Scientist: The target is Sigma-70 region 4 from Saccharophagus degradans.

Target sequence: MKHDSEQILNEWLVAAAQAGDSAALQRLIARWQPRLLSYSVSQLQDREAAQDVVQEVMLQITKKLMQLQDPAAFPKWAYQILQRRGIDWIRRKQTRRKYEQPMPDDESHVELGGTTTPDHAQNISLQQALHSLEPEAQQIIRLFYMEGFSVQEIGSIIDKPEGTVKSRLFAARNKLKQVLEGGHHD

Starting binder sequence: MSKKEEKKDLEEELKLIIKLFKIFGGANLPIIRRAFEKYLSFDDDIEIDLSDEEIEEIYKKYQ

Modelled complex:
Amino acid sequence: MKHDSEQILNEWLVAAAQAGDSAALQRLIARWQPRLLSYSVSQLQDREAAQDVVQEVMLQITKKLMQLQDPAAFPKWAYQILQRRGIDWIRRKQTRRKYEQPMPDDESHVELGGTTTPDHAQNISLQQALHSLEPEAQQIIRLFYMEGFSVQEIGSIIDKPEGTVKSRLFAARNKLKQVLEGGHHD
Amino acid sequence: MSKKEEKKDLEEELKLIIKLFKIFGGANLPIIRRAFEKYLSFDDDIEIDLSDEEIEEIYKKYQ
Repeated sequence: MKHDSEQILNEWLVAAAQAGDSAALQRLIARWQPRLLSYSVSQLQDREAAQDVVQEVMLQITKKLMQLQDPAAFPKWAYQILQRRGIDWIRRKQTRRKYEQPMPDDESHVELGGTTTPDHAQNISLQQALHSLEPEAQQIIRLFYMEGFSVQEIGSIIDKPEGTVKSRLFAARNKLKQVLEGGHHD
Repeated sequence: MSKKEEKKDLEEELKLIIKLFKIFGGANLPIIRRAFEKYLSFDDDIEIDLSDEEIEEIYKKYQ
């Protein structure tokens, strides 16, 4: 069967929420809030800010849901809203730092202490490699693998040419694979 | 590339997908299968596929 049951369910929830079904709206929010939060934490590298941004985005989604003409476009539409709000937050943080220049509390890396098993060590190495990618490459990896967007859809979300998205995805993927395979060179 | 080497490359890609979802959260077989299918459609050079049973075995191996 070629139907995407996840997409079909999401479309039904969107359409029902647009028709005023408050239970469908709550299911849609519960379904999407954790996914958007995961992306926002990676984008902002500030968990509290990501929670605030995602709360604002979910409010915007609720207010603007009636403007969405095609329920099938909801995932891309939601990520476009999130992307814009995340960039605005980053820009405001840079402006605030410039004028106020407070020394932020140490938000340096939370080090994973203690001895780890071999599986945990490989997971830590992959996580470190993922975080060492440029922020946009990290975003592309998440949108491609976690959400299953095409390179065209990703380009629309992050406002980049399709060819740029494709080349960055390929480079990022190869870097991550090399970490898992100990420097496999094909 | 031989078919044996191509199947090894597919297993390595599936391993990457599984490990990424451990980082992202929400790993389960249906989600892993969907992400793998997206990868197959992205790379035009892939001529072979893994069976549902092969995907499940690899998932259990690396979960």

Every structure and every effect on binding here is a computer prediction, not a measurement.

The first step is E12K+L16D+I17L. Binder Glu12 sits near the like-charged target Glu181, Leu16 rests against target Leu176, Lys177 and Leu180, and Ile17 meets target Tyr145. What happens?

Colleague: It ranks far worse, with no reliable binding pose. Putting charged Asp16 against leucines is a plausible cause, though the substitutions are not separated.

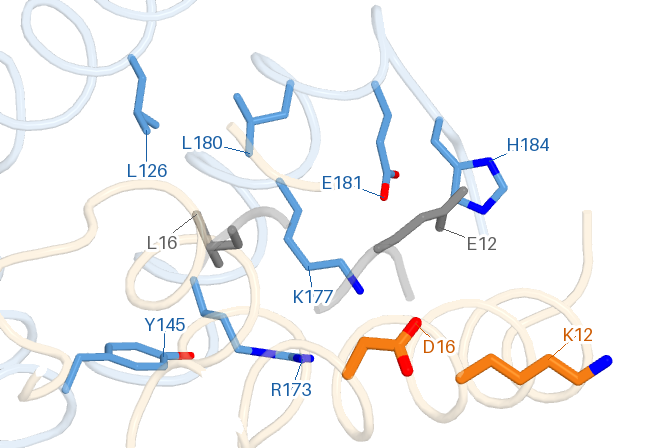
L16D and E12K laid onto the earlier pose near target Lys177, Leu180 and Glu181, with old side chains gray, new ones orange and target residues blue. In every panel, a dashed line is a polar contact in that particular model; only those that persist from model to model count as bonds in the text.

Scientist: What about K22N? Binder Lys22, in helix 1, has no lasting target contact.

Colleague: It comes out behind in the prediction. Asn22 makes none either, and binder Lys38 loses target Phe144. Asparagine's weaker helix preference may be responsible.

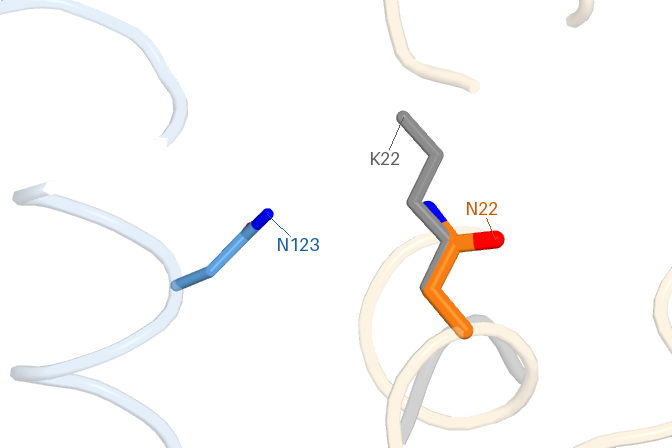
K22N beside target Asn123.

Scientist: And R34H? In helix 2, binder Arg34 forms a salt bridge with target Asp4 and touches target Glu6.

Colleague: That is computed to be strongly unfavorable, and the placement becomes uncertain. Shorter, mostly neutral histidine probably cannot replace arginine in these acidic surroundings.

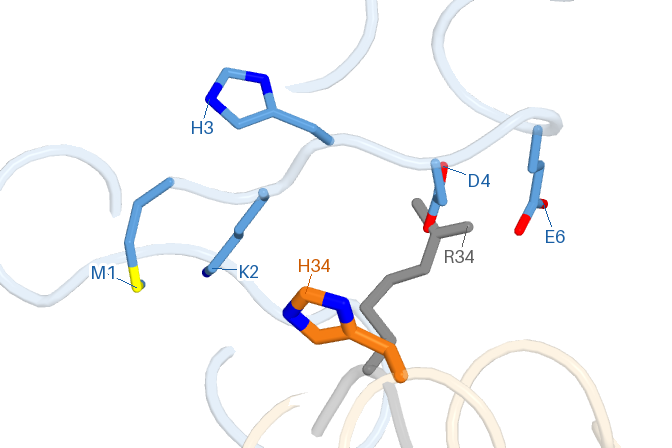
R34H with target Asp4 and Glu6.

Scientist: Next is I23L+F24V+F42I. Binder Ile23 touches target Leu126, Gln127 and Leu130; Phe24 meets target Arg142 and Met146; Phe42 lies against target Phe144, Val151, Lys166 and Leu169.

Colleague: The variant falls far behind in the prediction, without a dependable pose. Replacing both rings with smaller, branched side chains may leave hydrophobic surfaces poorly covered.

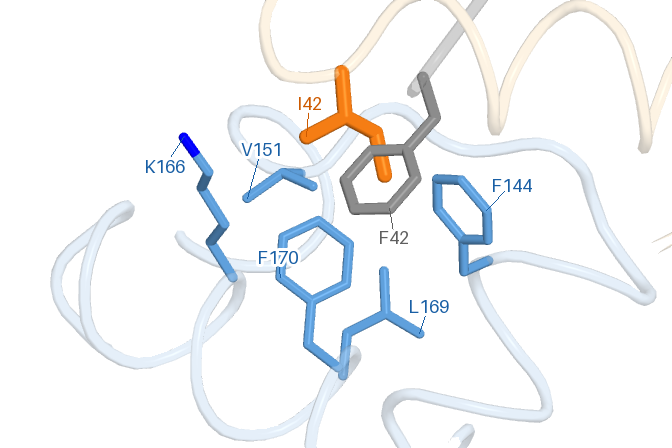
F42I among target Phe144, Val151, Lys166 and Leu169.

Scientist: How about F24W+K38P+F42Y? Besides those same rings, it changes binder Lys38, which touches target Phe144 and Gly148 and hydrogen-bonds to the latter's backbone.

Colleague: It ranks far worse, with no trustworthy pose. Proline could disrupt helix 2, and tryptophan could crowd its site, but neither is tested alone.

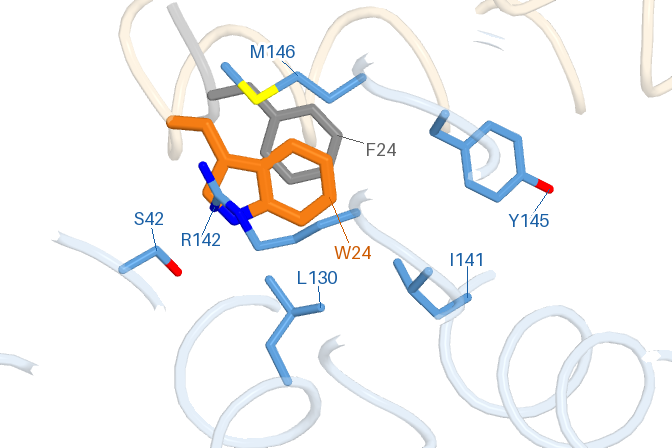
F24W near target Arg142, Tyr145 and Met146.

Scientist: What does K38T do at that Phe144 and Gly148 site?

Colleague: It comes out ahead in the prediction and becomes the running best. Thr38 keeps both neighbors, though without the hydrogen bond here. Binder Lys19 gains a salt bridge to target Asp119, and Arg34 reaches target Gly148. A compact side chain may let helix 2 settle more comfortably.

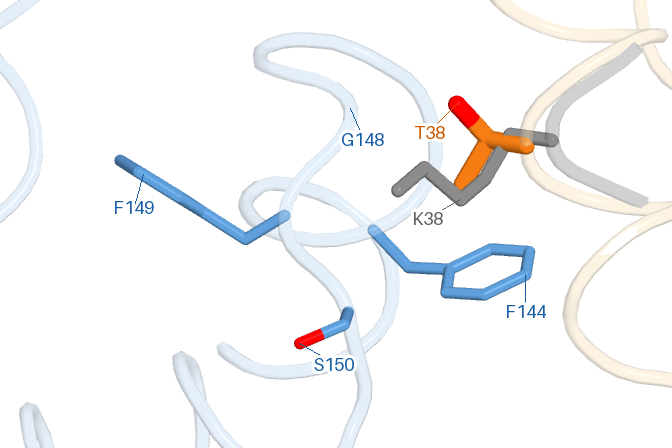
K38T beside target Phe144 and Gly148.

Scientist: Then K61H, in helix 3? Binder Lys61 makes no regular contact with the target.

Colleague: It ranks far worse, and no pose is convincing. The contacts do not explain why.

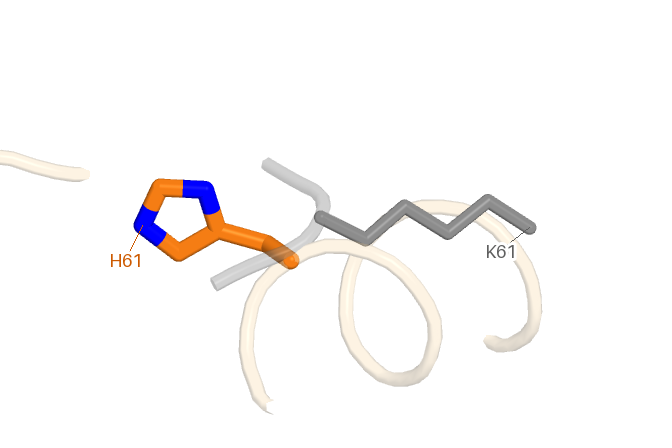
K61H laid onto the earlier pose, with no target residue close enough to draw.

Scientist: Consider K15Q+T38I+Y39Q. Binder Lys15 hydrogen-bonds to target Gln122 and the backbone of Leu180, which it also leans on. Thr38 touches target Phe144 and Gly148, and Tyr39 rests on target Arg173.

Colleague: The combination is computed to be very unfavorable, leaving the pose unresolved. Losing the ring against Arg173 or adding bulk beside Gly148 could each contribute.

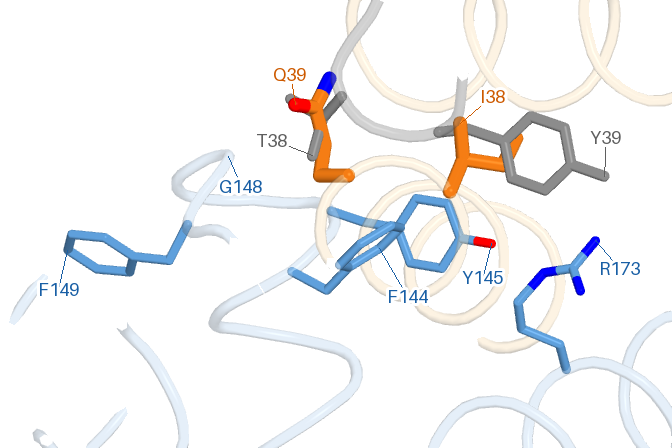
T38I and Y39Q laid onto the earlier pose near target Phe144, Gly148 and Arg173.

Scientist: And K15Y+E37D+F42Y? Binder Lys15 and Phe42 have the partners already described, while Glu37 has no steady one.

Colleague: This ranks better and is carried forward. Tyr15 lies against target Leu180 without lysine's hydrogen bonds, Asp37 grazes target Met1, and Tyr42 keeps phenylalanine's neighbors. Binder Phe24 gains target Tyr145, while Arg34 leaves target Gly148 and nears the like-charged Arg35. Aromatic packing may help, but the credit is shared. F42Y, part of an earlier setback, is evidently tolerated here.

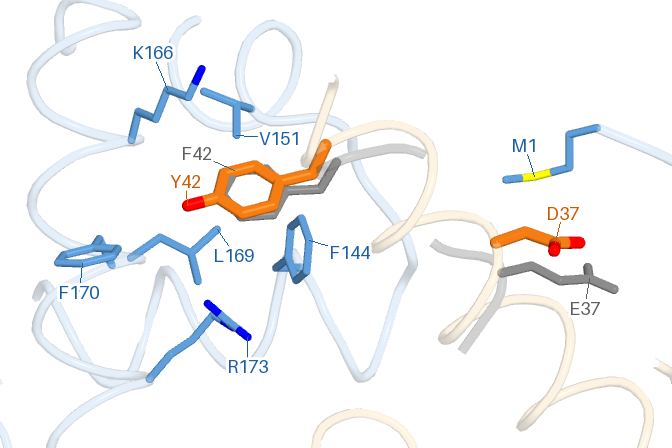
F42Y and E37D with target Met1, Phe144, Val151 and Leu169.

Scientist: What about A27V? Binder Ala27 is a loop residue with no consistent target contact.

Colleague: The prediction puts it behind. Val27 finds no partner either. Binder Lys19 gains target Asn123 and Leu126, but Phe24 loses target Tyr145. Perhaps the branched side chain alters the loop.

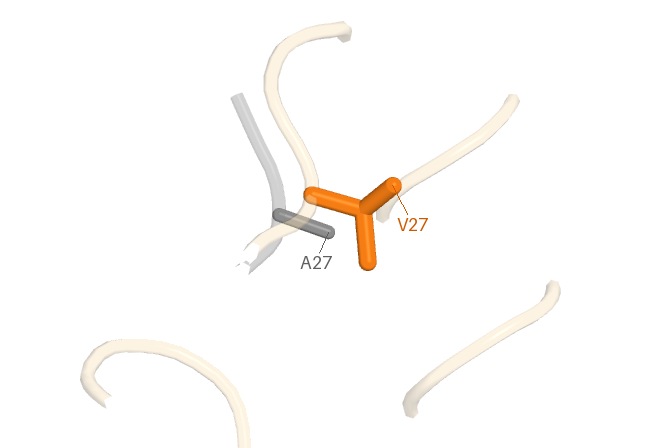
A27V, with no target residue near enough to draw.

Scientist: Suppose we take F21L+K22N+A27V. Binder Phe21 touches target Tyr145 and Met146; the other positions have no stable partners.

Colleague: It ranks about level, so the running best stays. Leu21 keeps only Met146, Asn22 brushes target Asn123, and Val27 remains free. Binder Leu20 gains target Leu176, while Glu13 and Phe24 lose packing against Tyr145. Since K22N and A27V each ranked worse alone, F21L may be compensating.

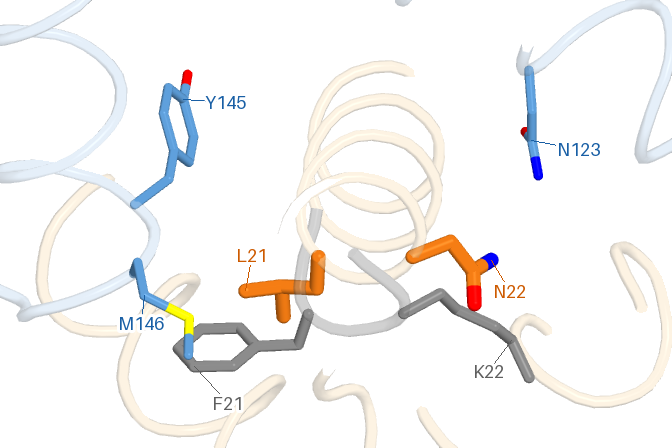
F21L and K22N near target Asn123, Tyr145 and Met146.

Scientist: Now E13R+Y15D+F21V. Binder Glu13 touches and hydrogen-bonds to target Tyr145 and forms a salt bridge with target Arg173. Tyr15 covers target Leu180, and Phe21 meets Tyr145 and Met146.

Colleague: It comes out far behind in the prediction, and the binder shifts. Arg13 has no steady partner, Asp15 only skims Leu180, and Val21 keeps just Tyr145. Binder Thr38 loses target Gly148, and Tyr42 loses target Phe144. Reversing the charge opposite Arg173 is a likely contributor.

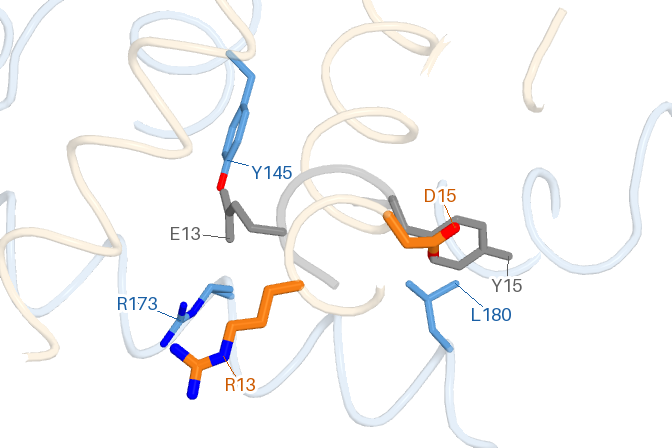
E13R and Y15D with target Tyr145, Arg173 and Leu180.

Scientist: How does E6Q+D9I+F21L fare? Binder Glu6 and Asp9 in helix 1 have no lasting target contacts, and Phe21 still meets Tyr145 and Met146.

Colleague: It is computed to be favorable and becomes the running best. Gln6 and Ile9 stay off the target, and Leu21 touches Met146. Binder Tyr15 gains a hydrogen bond to target Gln122, Leu20 reaches target Leu176, and Phe24 trades target Tyr145 for Leu130, which Ile23 releases. Leucine may let helix 1 repack, though removing negative charge could also matter.

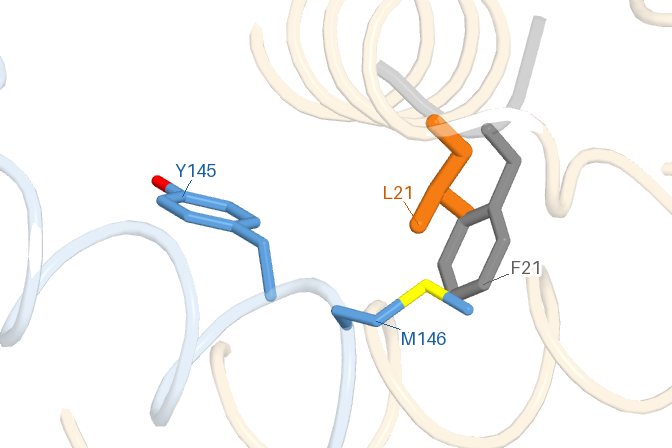
F21L beside target Tyr145 and Met146.

Scientist: And R34Q? Binder Arg34 now sits near target Arg35, touches target Glu147 and hydrogen-bonds to the backbone of target Met146.

Colleague: It ranks far worse, and the pose moves. Gln34 hydrogen-bonds to the backbone of target Gly148 and Phe149 and touches Ser150, while binder Glu13 loses its hydrogen bond to target Tyr145. With histidine also faring poorly, arginine's reach and charge seem to matter despite the nearby like charge.

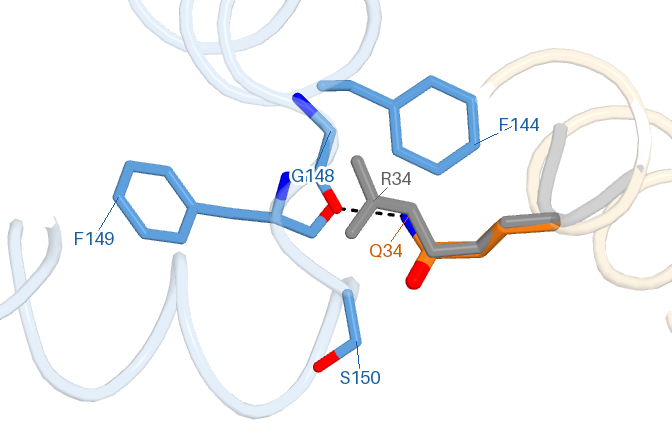
R34Q near target Gly148, Phe149 and Ser150, with the old binder laid onto the new pose.

Scientist: What of G26A+I31T+D37E? Binder Gly26 in the loop and Ile31 in helix 2 only graze target Met146, and Asp37 now has no regular partner.

Colleague: The prediction is essentially unchanged, and these are not kept. Ala26 loses touch, Thr31 still skims Met146, Glu37 brushes target His3, and binder Arg34 loses target Glu147. These peripheral positions probably contribute little.

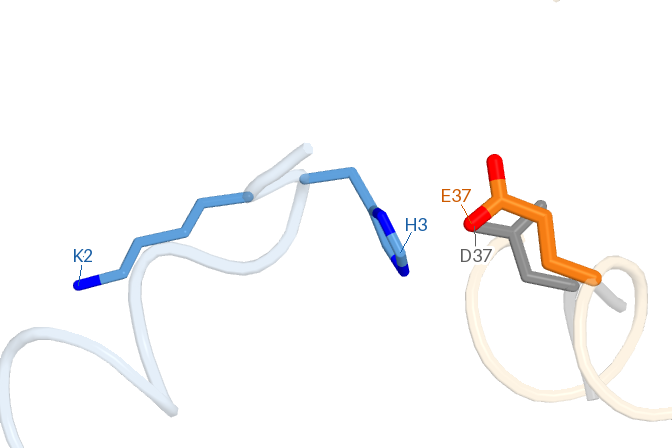
D37E near target Lys2 and His3.

Scientist: Then Y42H? Binder Tyr42 lies against target Phe144, Val151, Lys166, Leu169 and Arg173.

Colleague: That is computed to be unfavorable. His42 keeps Phe144 and Val151, adding target Ser150 and a hydrogen bond to the Val151 backbone, but loses the rest. The smaller, more polar ring apparently fills this site less well.

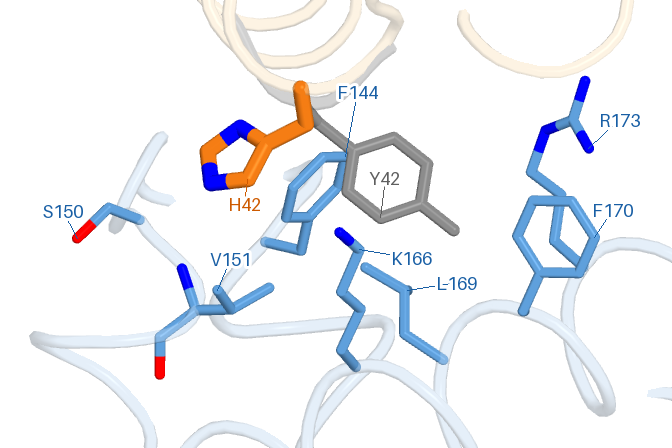
Y42H among target Phe144, Ser150, Val151, Lys166, Leu169 and Arg173.

Scientist: And I17Y+L21Y+D52L? Binder Ile17 touches target Tyr145, Leu21 touches target Met146, and Asp52 in helix 3 has no steady partner.

Colleague: It ranks far worse, with no credible pose. Neighboring tyrosines may crowd that surface, although an effect of Leu52 on the fold cannot be excluded.

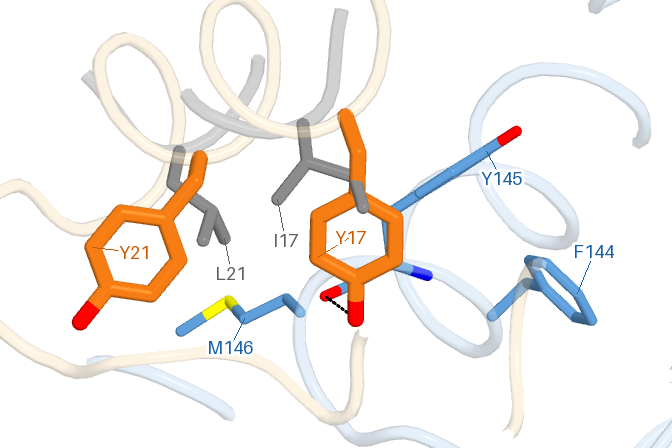
I17Y and L21Y near target Phe144, Tyr145 and Met146.

Scientist: Which design is best overall?

Colleague: The one carrying E6Q+D9I+K15Y+F21L+E37D+K38T+F42Y. It ranks far better than the start, with a confidently predicted interface.

Its sequence is: MSKKEQKKILEEELYLIIKLLKIFGGANLPIIRRAFDTYLSYDDDIEIDLSDEEIEEIYKKYQ

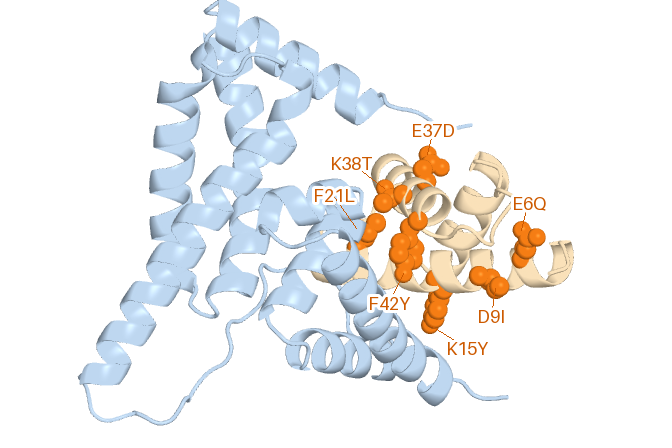
The final complex, with the target pale blue, the binder pale orange and side chains differing from the start as orange spheres.

Scientist: So what does this target want from a binder?

Colleague: The predictions favor a hydrophobic face on helix 1. Binder Leu16, Ile17, Leu20, Leu21, Ile23 and Phe24 cover a target surface including Leu126, Leu130, Ile141, Tyr145, Met146, Leu176 and Leu180. Alongside, acidic Glu13 pairs with target Arg173 and Tyr145, and Tyr15 meets target Leu180 and Gln122.

On helix 2, they favor arginine at 34, compact threonine at 38 beside target Gly148, Tyr39 against target Arg173, and tyrosine or phenylalanine at 42 against target Phe144, Val151 and Leu169.

They disfavor histidine or glutamine at 34 and histidine at 42. From combined substitutions, and so less certainly, they argue against charge at 16, a positive residue at 13, proline at 38, smaller side chains replacing the rings at 24 and 42, and paired tyrosines at 17 and 21. Positions off the interface also need care, since single substitutions at 22, 27 and 61 all rank worse.